The target was an adhesin from Pseudomonas, possibly a single domain of the protein.

Target sequence: MPAQTATLTPHQQSVLFPRPREAVGTFSVFLDGQEINIQTITVVNDPSQRILRINGRNTVGQDTVREIDIEFADHTPAGTTFNLAESEFTPTRIWLSVKTATESYVVRGVTGTLSIQQISPQLIKVQGAAVARTDTDPNGQEHDLIINFDIHT

Starting binder: MTEREERIENIVDFFMELVEEPELEKALLYFSGLNPELFTKEEIEEYLRKRFAALADAIIEEKEEEGESEVTDEEIAQVMEAIERILIQ

Backbone model:
Amino acid sequence: MPAQTATLTPHQQSVLFPRPREAVGTFSVFLDGQEINIQTITVVNDPSQRILRINGRNTVGQDTVREIDIEFADHTPAGTTFNLAESEFTPTRIWLSVKTATESYVVRGVTGTLSIQQISPQLIKVQGAAVARTDTDPNGQEHDLIINFDIHT
Amino acid sequence: MTEREERIENIVDFFMELVEEPELEKALLYFSGLNPELFTKEEIEEYLRKRFAALADAIIEEKEEEGESEVTDEEIAQVMEAIERILIQ
Repeated sequence: MPAQTATLTPHQQSVLFPRPREAVGTFSVFLDGQEINIQTITVVNDPSQRILRINGRNTVGQDTVREIDIEFADHTPAGTTFNLAESEFTPTRIWLSVKTATESYVVRGVTGTLSIQQISPQLIKVQGAAVARTDTDPNGQEHDLIINFDIHT
Repeated sequence: MTEREERIENIVDFFMELVEEPELEKALLYFSGLNPELFTKEEIEEYLRKRFAALADAIIEEKEEEGESEVTDEEIAQVMEAIERILIQ
């Protein structure tokens, strides 16, 4: 693979590609009443967008990946509870992504709550919980999510 | 709108040309890892404009640190070439 000859400075590159950082701690997900095992947790602090994004990834075999993404403003005060039904056009979002050998879809949490109990963006530490119901997948099904997280990098 | 904000907006317009059809969704995925299916075209454009504005601001800041205040068209073209090379990968 040839060396890249890009002229971007290190600062320019970090602004264009804010780096995900692997996190440790707990990231508990129940999908439709069934616990899914989150093996990889990453966090992005993206100051250009003023957001924190948390990703939890479950991989089963070679073909099945499920991901939970939680996104909210990087200046969210501790103790904040968001109502997902009222979050149209806000930075607060929850997604479920599912890819299998036969399916690929993404759904968004459209009702429920996201609560941020503790947050330290400079240290990349965040604790919170969500209860959400999604919009419909390609089969016309909505999904229930119960999420608890207490993570740091 | 301040003079700095106008400079940033002009630079952003050049960067947005790189991601016009069909690259918009690819750019969102490459620069953020976000699934484009979750967003309207307008939301993706807004996201990319904000990210390119932060890049333009960083370029201008670096020129100011060198004791120069003006970013040249050649310098912008070099950054555009770097972005384009990344998108081709």

All structures and binding changes described here were computational predictions, not experimental observations.

In the first step, the K50R+R51N form of the binder was predicted to grip the target more tightly than the starting design. In binder helix 3, Arg50 rested against target Gln49, which the lysine had only grazed. Binder Arg51 had formed a salt bridge with target Asp46, touched Pro18 and hydrogen-bonded to the backbone of Val15 and Leu16. The shorter Asn51 gave these up, but stayed against target Leu16 and hydrogen-bonded to Ser48 and Gln49. Neither mutation could be credited separately, and the pair became the current lead.

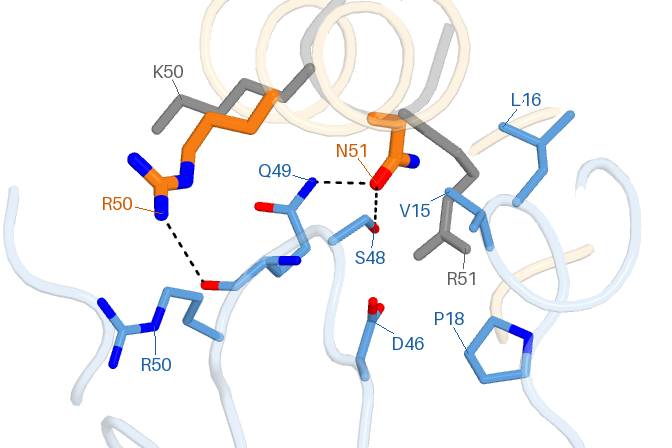
K50R+R51N near target Val15, Leu16, Asp46, Ser48 and Gln49, with old side chains in gray, new ones in orange and target residues in blue. Throughout, dashed lines are the polar contacts of just the one model drawn; the discussion ignores those that don't recur across predictions.

N51K, when compared with the current lead, produced much tighter predicted binding. Binder Lys51 let go of target Gln49 but kept the hydrogen bond to Ser48, and it restored the Asp46 salt bridge and the bond to the Leu16 backbone. Binder Leu55 also settled against target Leu16. A long, flexible side chain with a positive tip probably suited this cluster of oxygen atoms better than a short amide did. The mutation was kept.

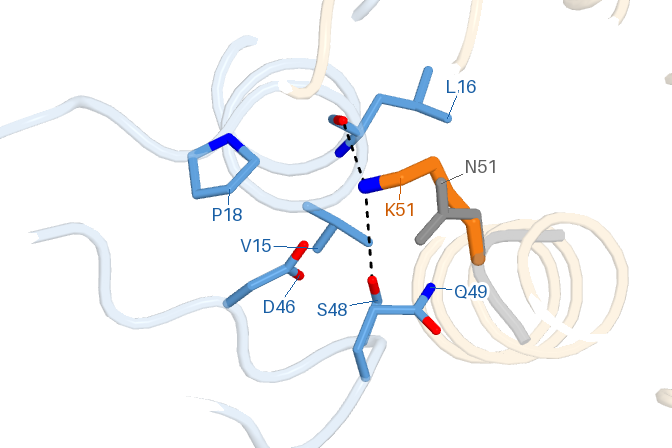
N51K beside target Leu16, Asp46 and Ser48.

When it came to F31L+L34M+R50K, predicted binding got better. In binder helix 2, Leu31 lay against target Phe17 as the phenylalanine had. In the following loop, Met34 lost the leucine's contact with target Arg53, while the return to Lys50 traded a hydrogen bond to target Gln49 for a light touch on Ser48 and Gln49. These contacts did not explain the gain. All three mutations were carried forward.

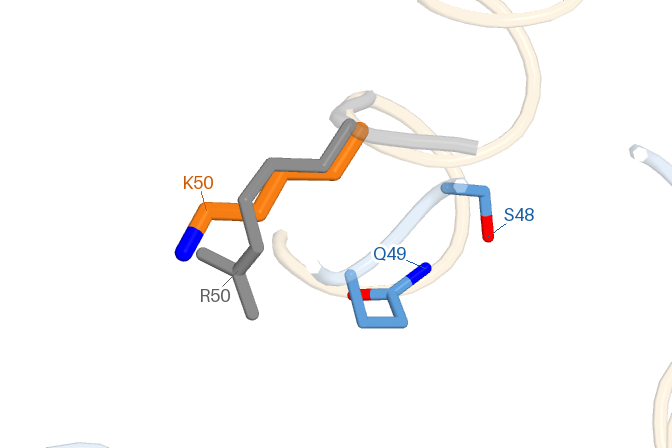
R50K beside target Ser48 and Gln49.

The Y47W+I59M form was predicted to hold the target less tightly, and was dropped. In binder helix 3, Trp47 preserved the contacts with target Gln49 but, lacking the tyrosine hydroxyl, lost the hydrogen bond to Asp46. Met59 only skimmed target Gln12, where the branched isoleucine had sat firmly. The backbone hydrogen bond from binder Leu38 to target Arg108 also disappeared. Either mutation could have been responsible.

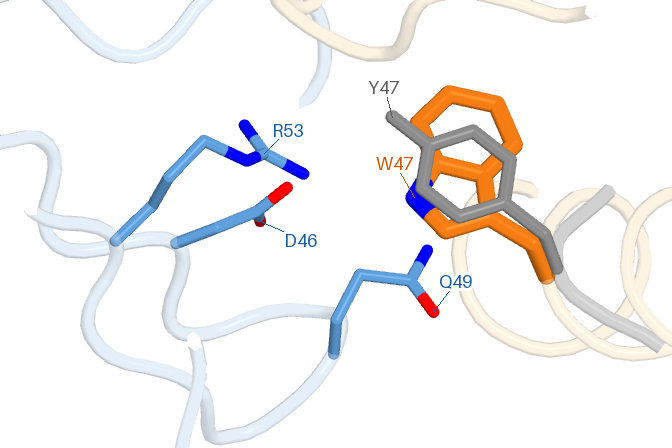
Y47W with target Asp46, Gln49 and Arg53.

E37Q+E43F, set against the current lead, gave much looser predicted binding. Gln37, in the binder loop, gained a hydrogen bond to target Ser104. In helix 3, however, Glu43 had formed salt bridges with target Arg93 and Arg108, whereas Phe43 merely brushed Arg93. Binder Leu38, Lys51 and Ile59 also lost contact with target Arg108, Ser48 and Gln12, respectively. Removing the acid that balanced the arginines was the likeliest cause, although this step did not isolate it. The pair was discarded.

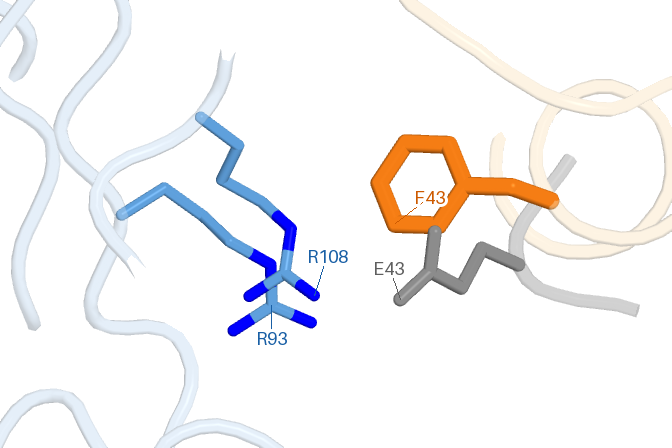
E43F facing target Arg93 and Arg108.

With A58L+L87A, binding was predicted to get worse, so the current lead stood. Leu58 in binder helix 3 reached target His11, Gln12 and Val15, well beyond the alanine's faint contact with His11. Yet binder Lys51 lost its bond to the target's Val15 backbone, and Ile59 came away from target Gln12. In helix 4, Ala87 gave up a marginal contact with target Phe17. The bulkier Leu58 may have displaced its neighbors, though the shortening at position 87 could also have mattered.

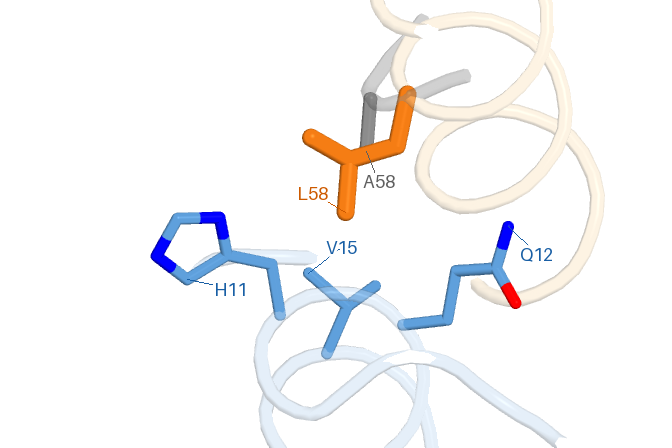
A58L against target His11, Gln12 and Val15.

The I8V+I86A form of the binder was expected to grip the target more tightly. Position 8, in binder helix 1, had no lasting contact with the target before or after. Ala86 in helix 4 stayed against target Phe17 but no longer reached Leu8. Meanwhile, binder Ser32 gained a hydrogen bond to the backbone of target Leu16. Trimming these side chains may have let the helices sit more favorably, but their separate effects were unknown. This design became the current lead.

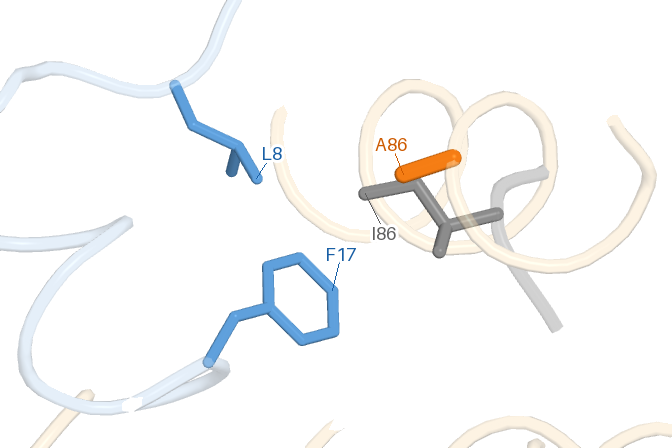
I86A near target Leu8 and Phe17.

S32F+T40S+V79Q, compared with that lead, produced looser predicted binding. Phe32 in binder helix 2 leaned on target Leu16 and Phe17, but could not make the serine's hydrogen bond. Ser40 in the loop lost a slight contact with target Arg108, and Gln79 in helix 4 only skirted target Ala6, Thr7, Leu8 and Gln12. Binder Phe39 gained contact with target Arg93, while Leu28, Gly33 and Leu38 parted from target Phe17, Arg53 and Asp69, respectively. The large ring may have disturbed the fit of helix 2 and its loop. None of the three was kept.

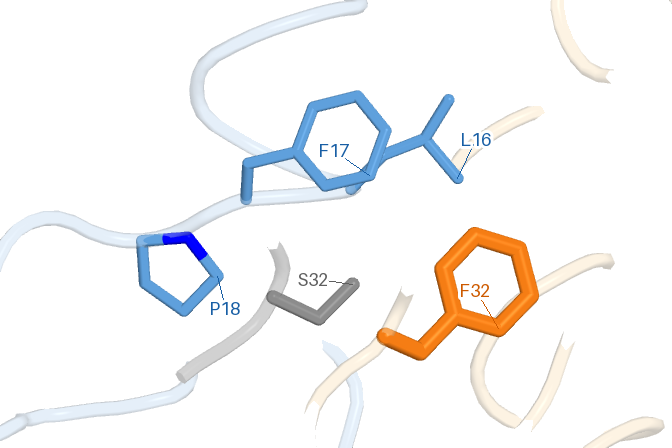
S32F beside target Leu16, Phe17 and Pro18.

As for E61D, predicted binding stayed about where it was. Glu61 in binder helix 3 had only just reached target His11, and the shorter aspartate made no persistent contact. That touch apparently contributed little. The current lead retained Glu61.

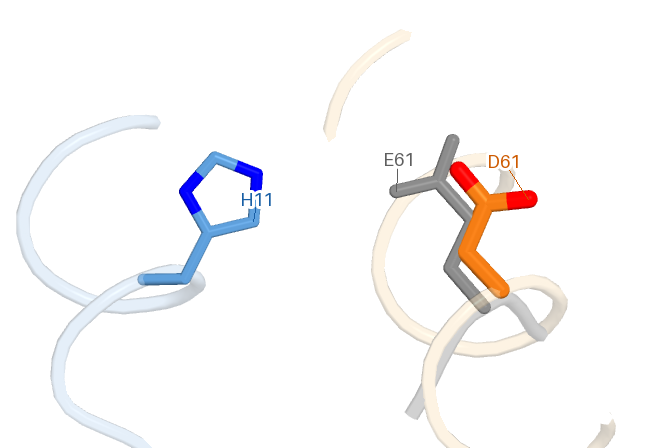
E61D near target His11.

The S32Q+E81L form was predicted to grip the target far less tightly, and was set aside. Binder Gln32 kept the hydrogen bond to the target's Leu16 backbone and added one from its own backbone to Arg53. Leu81 in helix 4 lightly touched target Ala6, where the glutamate had made no regular contact. The losses came in the binder loop: Gly33 lost its backbone bond to target Arg53, and Leu38 lost both its contact with Asp69 and its backbone bond to Trp95.

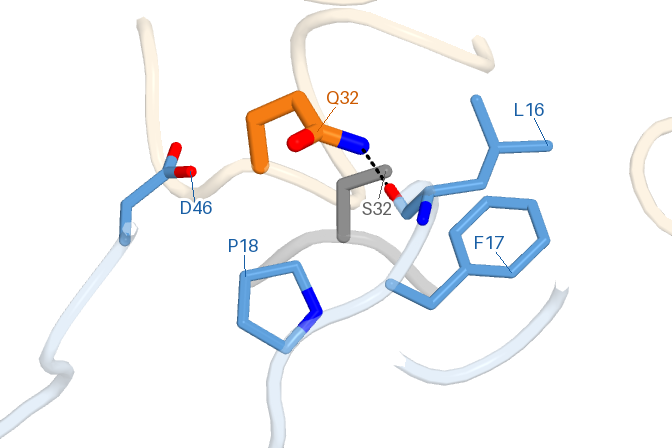
S32Q among target Leu16, Phe17, Pro18 and Asp46.

E37D+L38S, relative to the current lead, produced much looser computed binding. Binder Leu38 had nestled among target Asp69, Trp95 and Val106, with its backbone hydrogen-bonded to Trp95 and Arg108. The small, polar Ser38 retained only some contact with Trp95. Asp37 lost the glutamate's glancing contacts with target Lys99 and Val106, and the backbone bond to target Arg53 shifted from binder Gly33 to Ser32. Losing the hydrophobic leucine probably mattered most, though it was not tested alone. The pair was rejected.

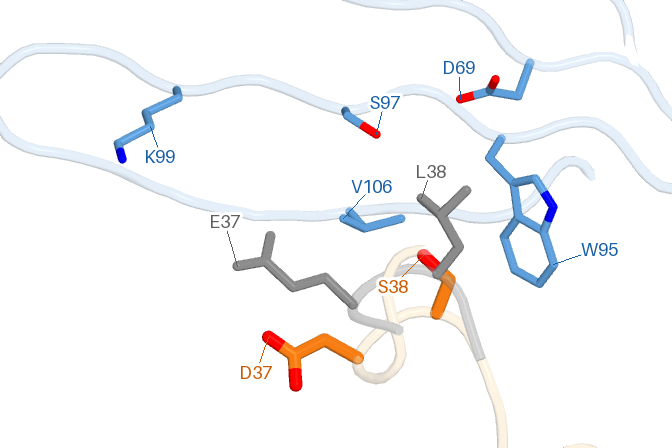
E37D+L38S over target Asp69, Trp95, Lys99 and Val106.

When it came to S32Q alone, predicted binding got much worse. Binder Gln32 again bonded to the backbone of target Leu16, and again Gly33 lost its bond to target Arg53 while Leu38 lost its Asp69 contact and Trp95 bond. This mutation therefore sufficed for a large loss without E81L. Since the phenylalanine variant had also loosened the loop, the site appeared to need a small side chain as well as a hydrogen-bond donor. Ser32 stayed.

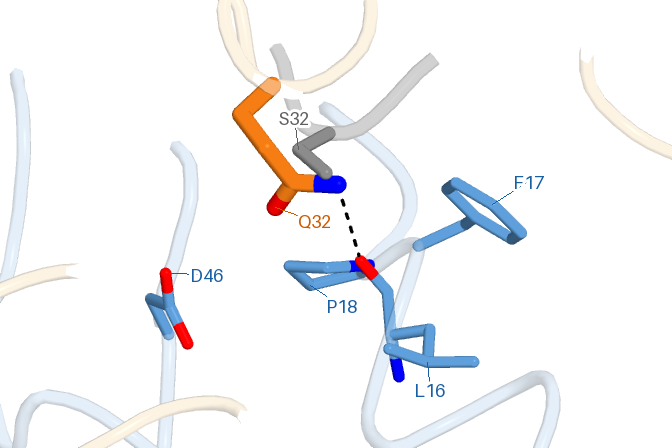
S32Q next to target Leu16, Phe17, Pro18 and Asp46.

The A54F+E62T form of the binder had a far weaker predicted grip and was not taken forward. In helix 3, Phe54 kept the alanine's contact with target Ser48 and extended to Val15. Glu62 had lain against target Thr9 and Gln12 and hydrogen-bonded to both, but the shorter threonine engaged neither. Binder Ile83 gained contact with target Leu8, while Ala58 left target His11. The lost hydrogen bonds were a plausible cause, as was crowding by the new ring.

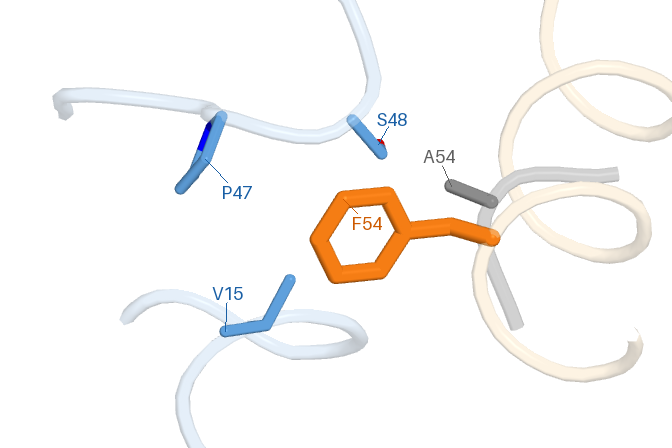
A54F beside target Val15, Pro47 and Ser48.

E43W, compared with the current lead, gave much looser predicted binding. Binder Trp43 hardly met target Arg93, and the salt bridges to Arg93 and Arg108 were gone. Binder Leu38 also lost its contact with target Asp69 and its backbone bonds to Trp95 and Arg108, although Ser32 gained a backbone bond to target Arg53. Together with the earlier phenylalanine variant, this single mutation suggested that an aromatic ring could not replace the negative charge, which may also have steadied the adjacent loop. Glu43 was retained.

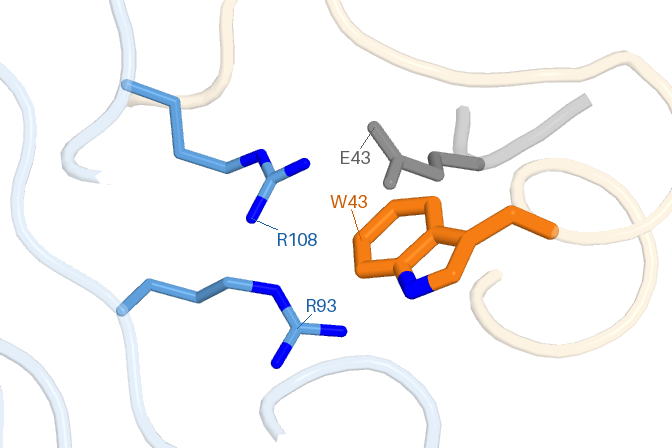
E43W facing target Arg93 and Arg108.

With F52Y+E62M, binding was modelled to get much worse, leaving the current lead unchanged. In binder helix 3, Tyr52 lost the phenylalanine's slight contact with target Leu16. Met62 was long enough to graze target Thr9 and Gln12, but did not hydrogen-bond to them. Binder Leu38 again loosened from target Asp69 and Trp95, and Lys50 left target Gln49. Both replacements of Glu62 pointed to the value of its carboxylate, though each came with a second mutation.

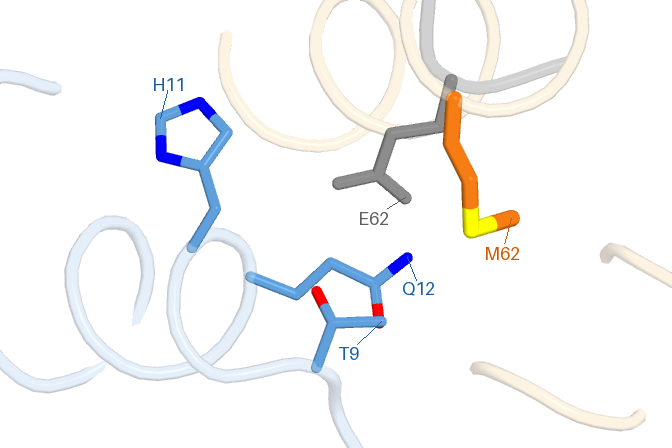
E62M near target Thr9, His11 and Gln12.

The K51Q+I83Y form was predicted to grip the target less tightly, and was not kept. The neutral binder Gln51 stayed against target Leu16 and hydrogen-bonded to its backbone and to Ser48, but lost the bond to the Val15 backbone. Tyr83 in helix 4 added target Phe17 to the isoleucine's Leu16 contact. Binder Met34 reached target Trp95, while Leu28, Ser32 and Gly33 lost their links to target Phe17, Leu16 and Arg53, respectively. The missing charge or the added bulk could have been at fault.

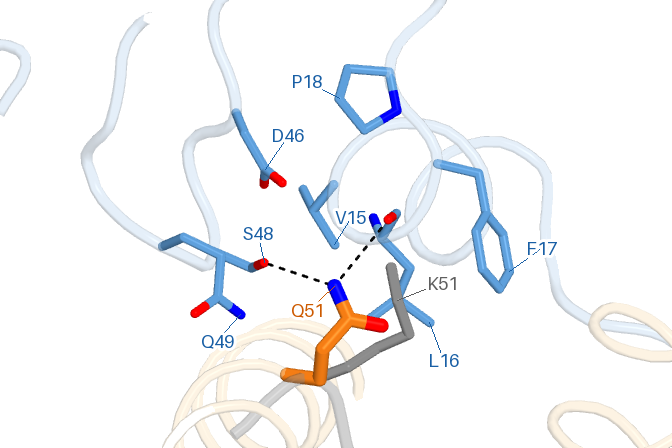
K51Q with target Val15, Leu16, Asp46 and Ser48.

The best design overall came from the seventh step and carried I8V+F31L+L34M+R51K+I86A relative to the start. It was predicted to bind much more tightly than the starting binder, and its interface was modelled with confidence.

Final binder: MTEREERVENIVDFFMELVEEPELEKALLYLSGMNPELFTKEEIEEYLRKKFAALADAIIEEKEEEGESEVTDEEIAQVMEAIERALIQ

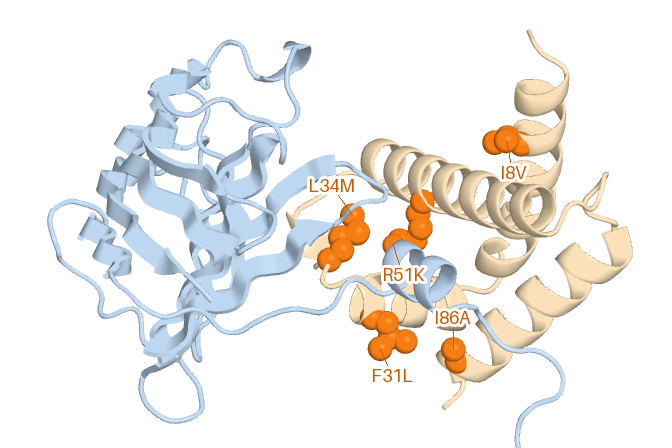
The whole final complex, with the target in pale blue, the binder in pale orange and the side chains that differ from the start as orange spheres.

Overall, the predictions favored hydrophobic cover for the target's Leu16 and Phe17, supplied by binder Leu28, Leu31, Leu55, Ile83, Ala86 and Leu87. Beside that patch, they favored lysine at binder position 51, bonded to the backbone of target Val15 and Leu16; its salt bridge to Asp46 did not persist in the final model. They also favored a small serine at position 32, which bonded to the same stretch of backbone and apparently left the following loop room to meet the target's strands.

On those strands, the preferred designs placed binder Leu38 and Phe39 against target Trp95, and the acidic Glu43 against target Arg93 and Arg108. Binder Tyr47 bonded to target Asp46, and Glu62 to target Thr9 and Gln12, although the evidence for these and for Leu38 came only from combined mutations.

The predictions argued most clearly against a larger side chain at binder position 32 or an aromatic one at 43. Less directly, they argued against shrinking Leu38, removing the carboxylate at 62, or adding bulk at 54, 58 and 83. Larger side chains often touched more of the target, but tended to coincide with lost contacts elsewhere and weaker predicted binding.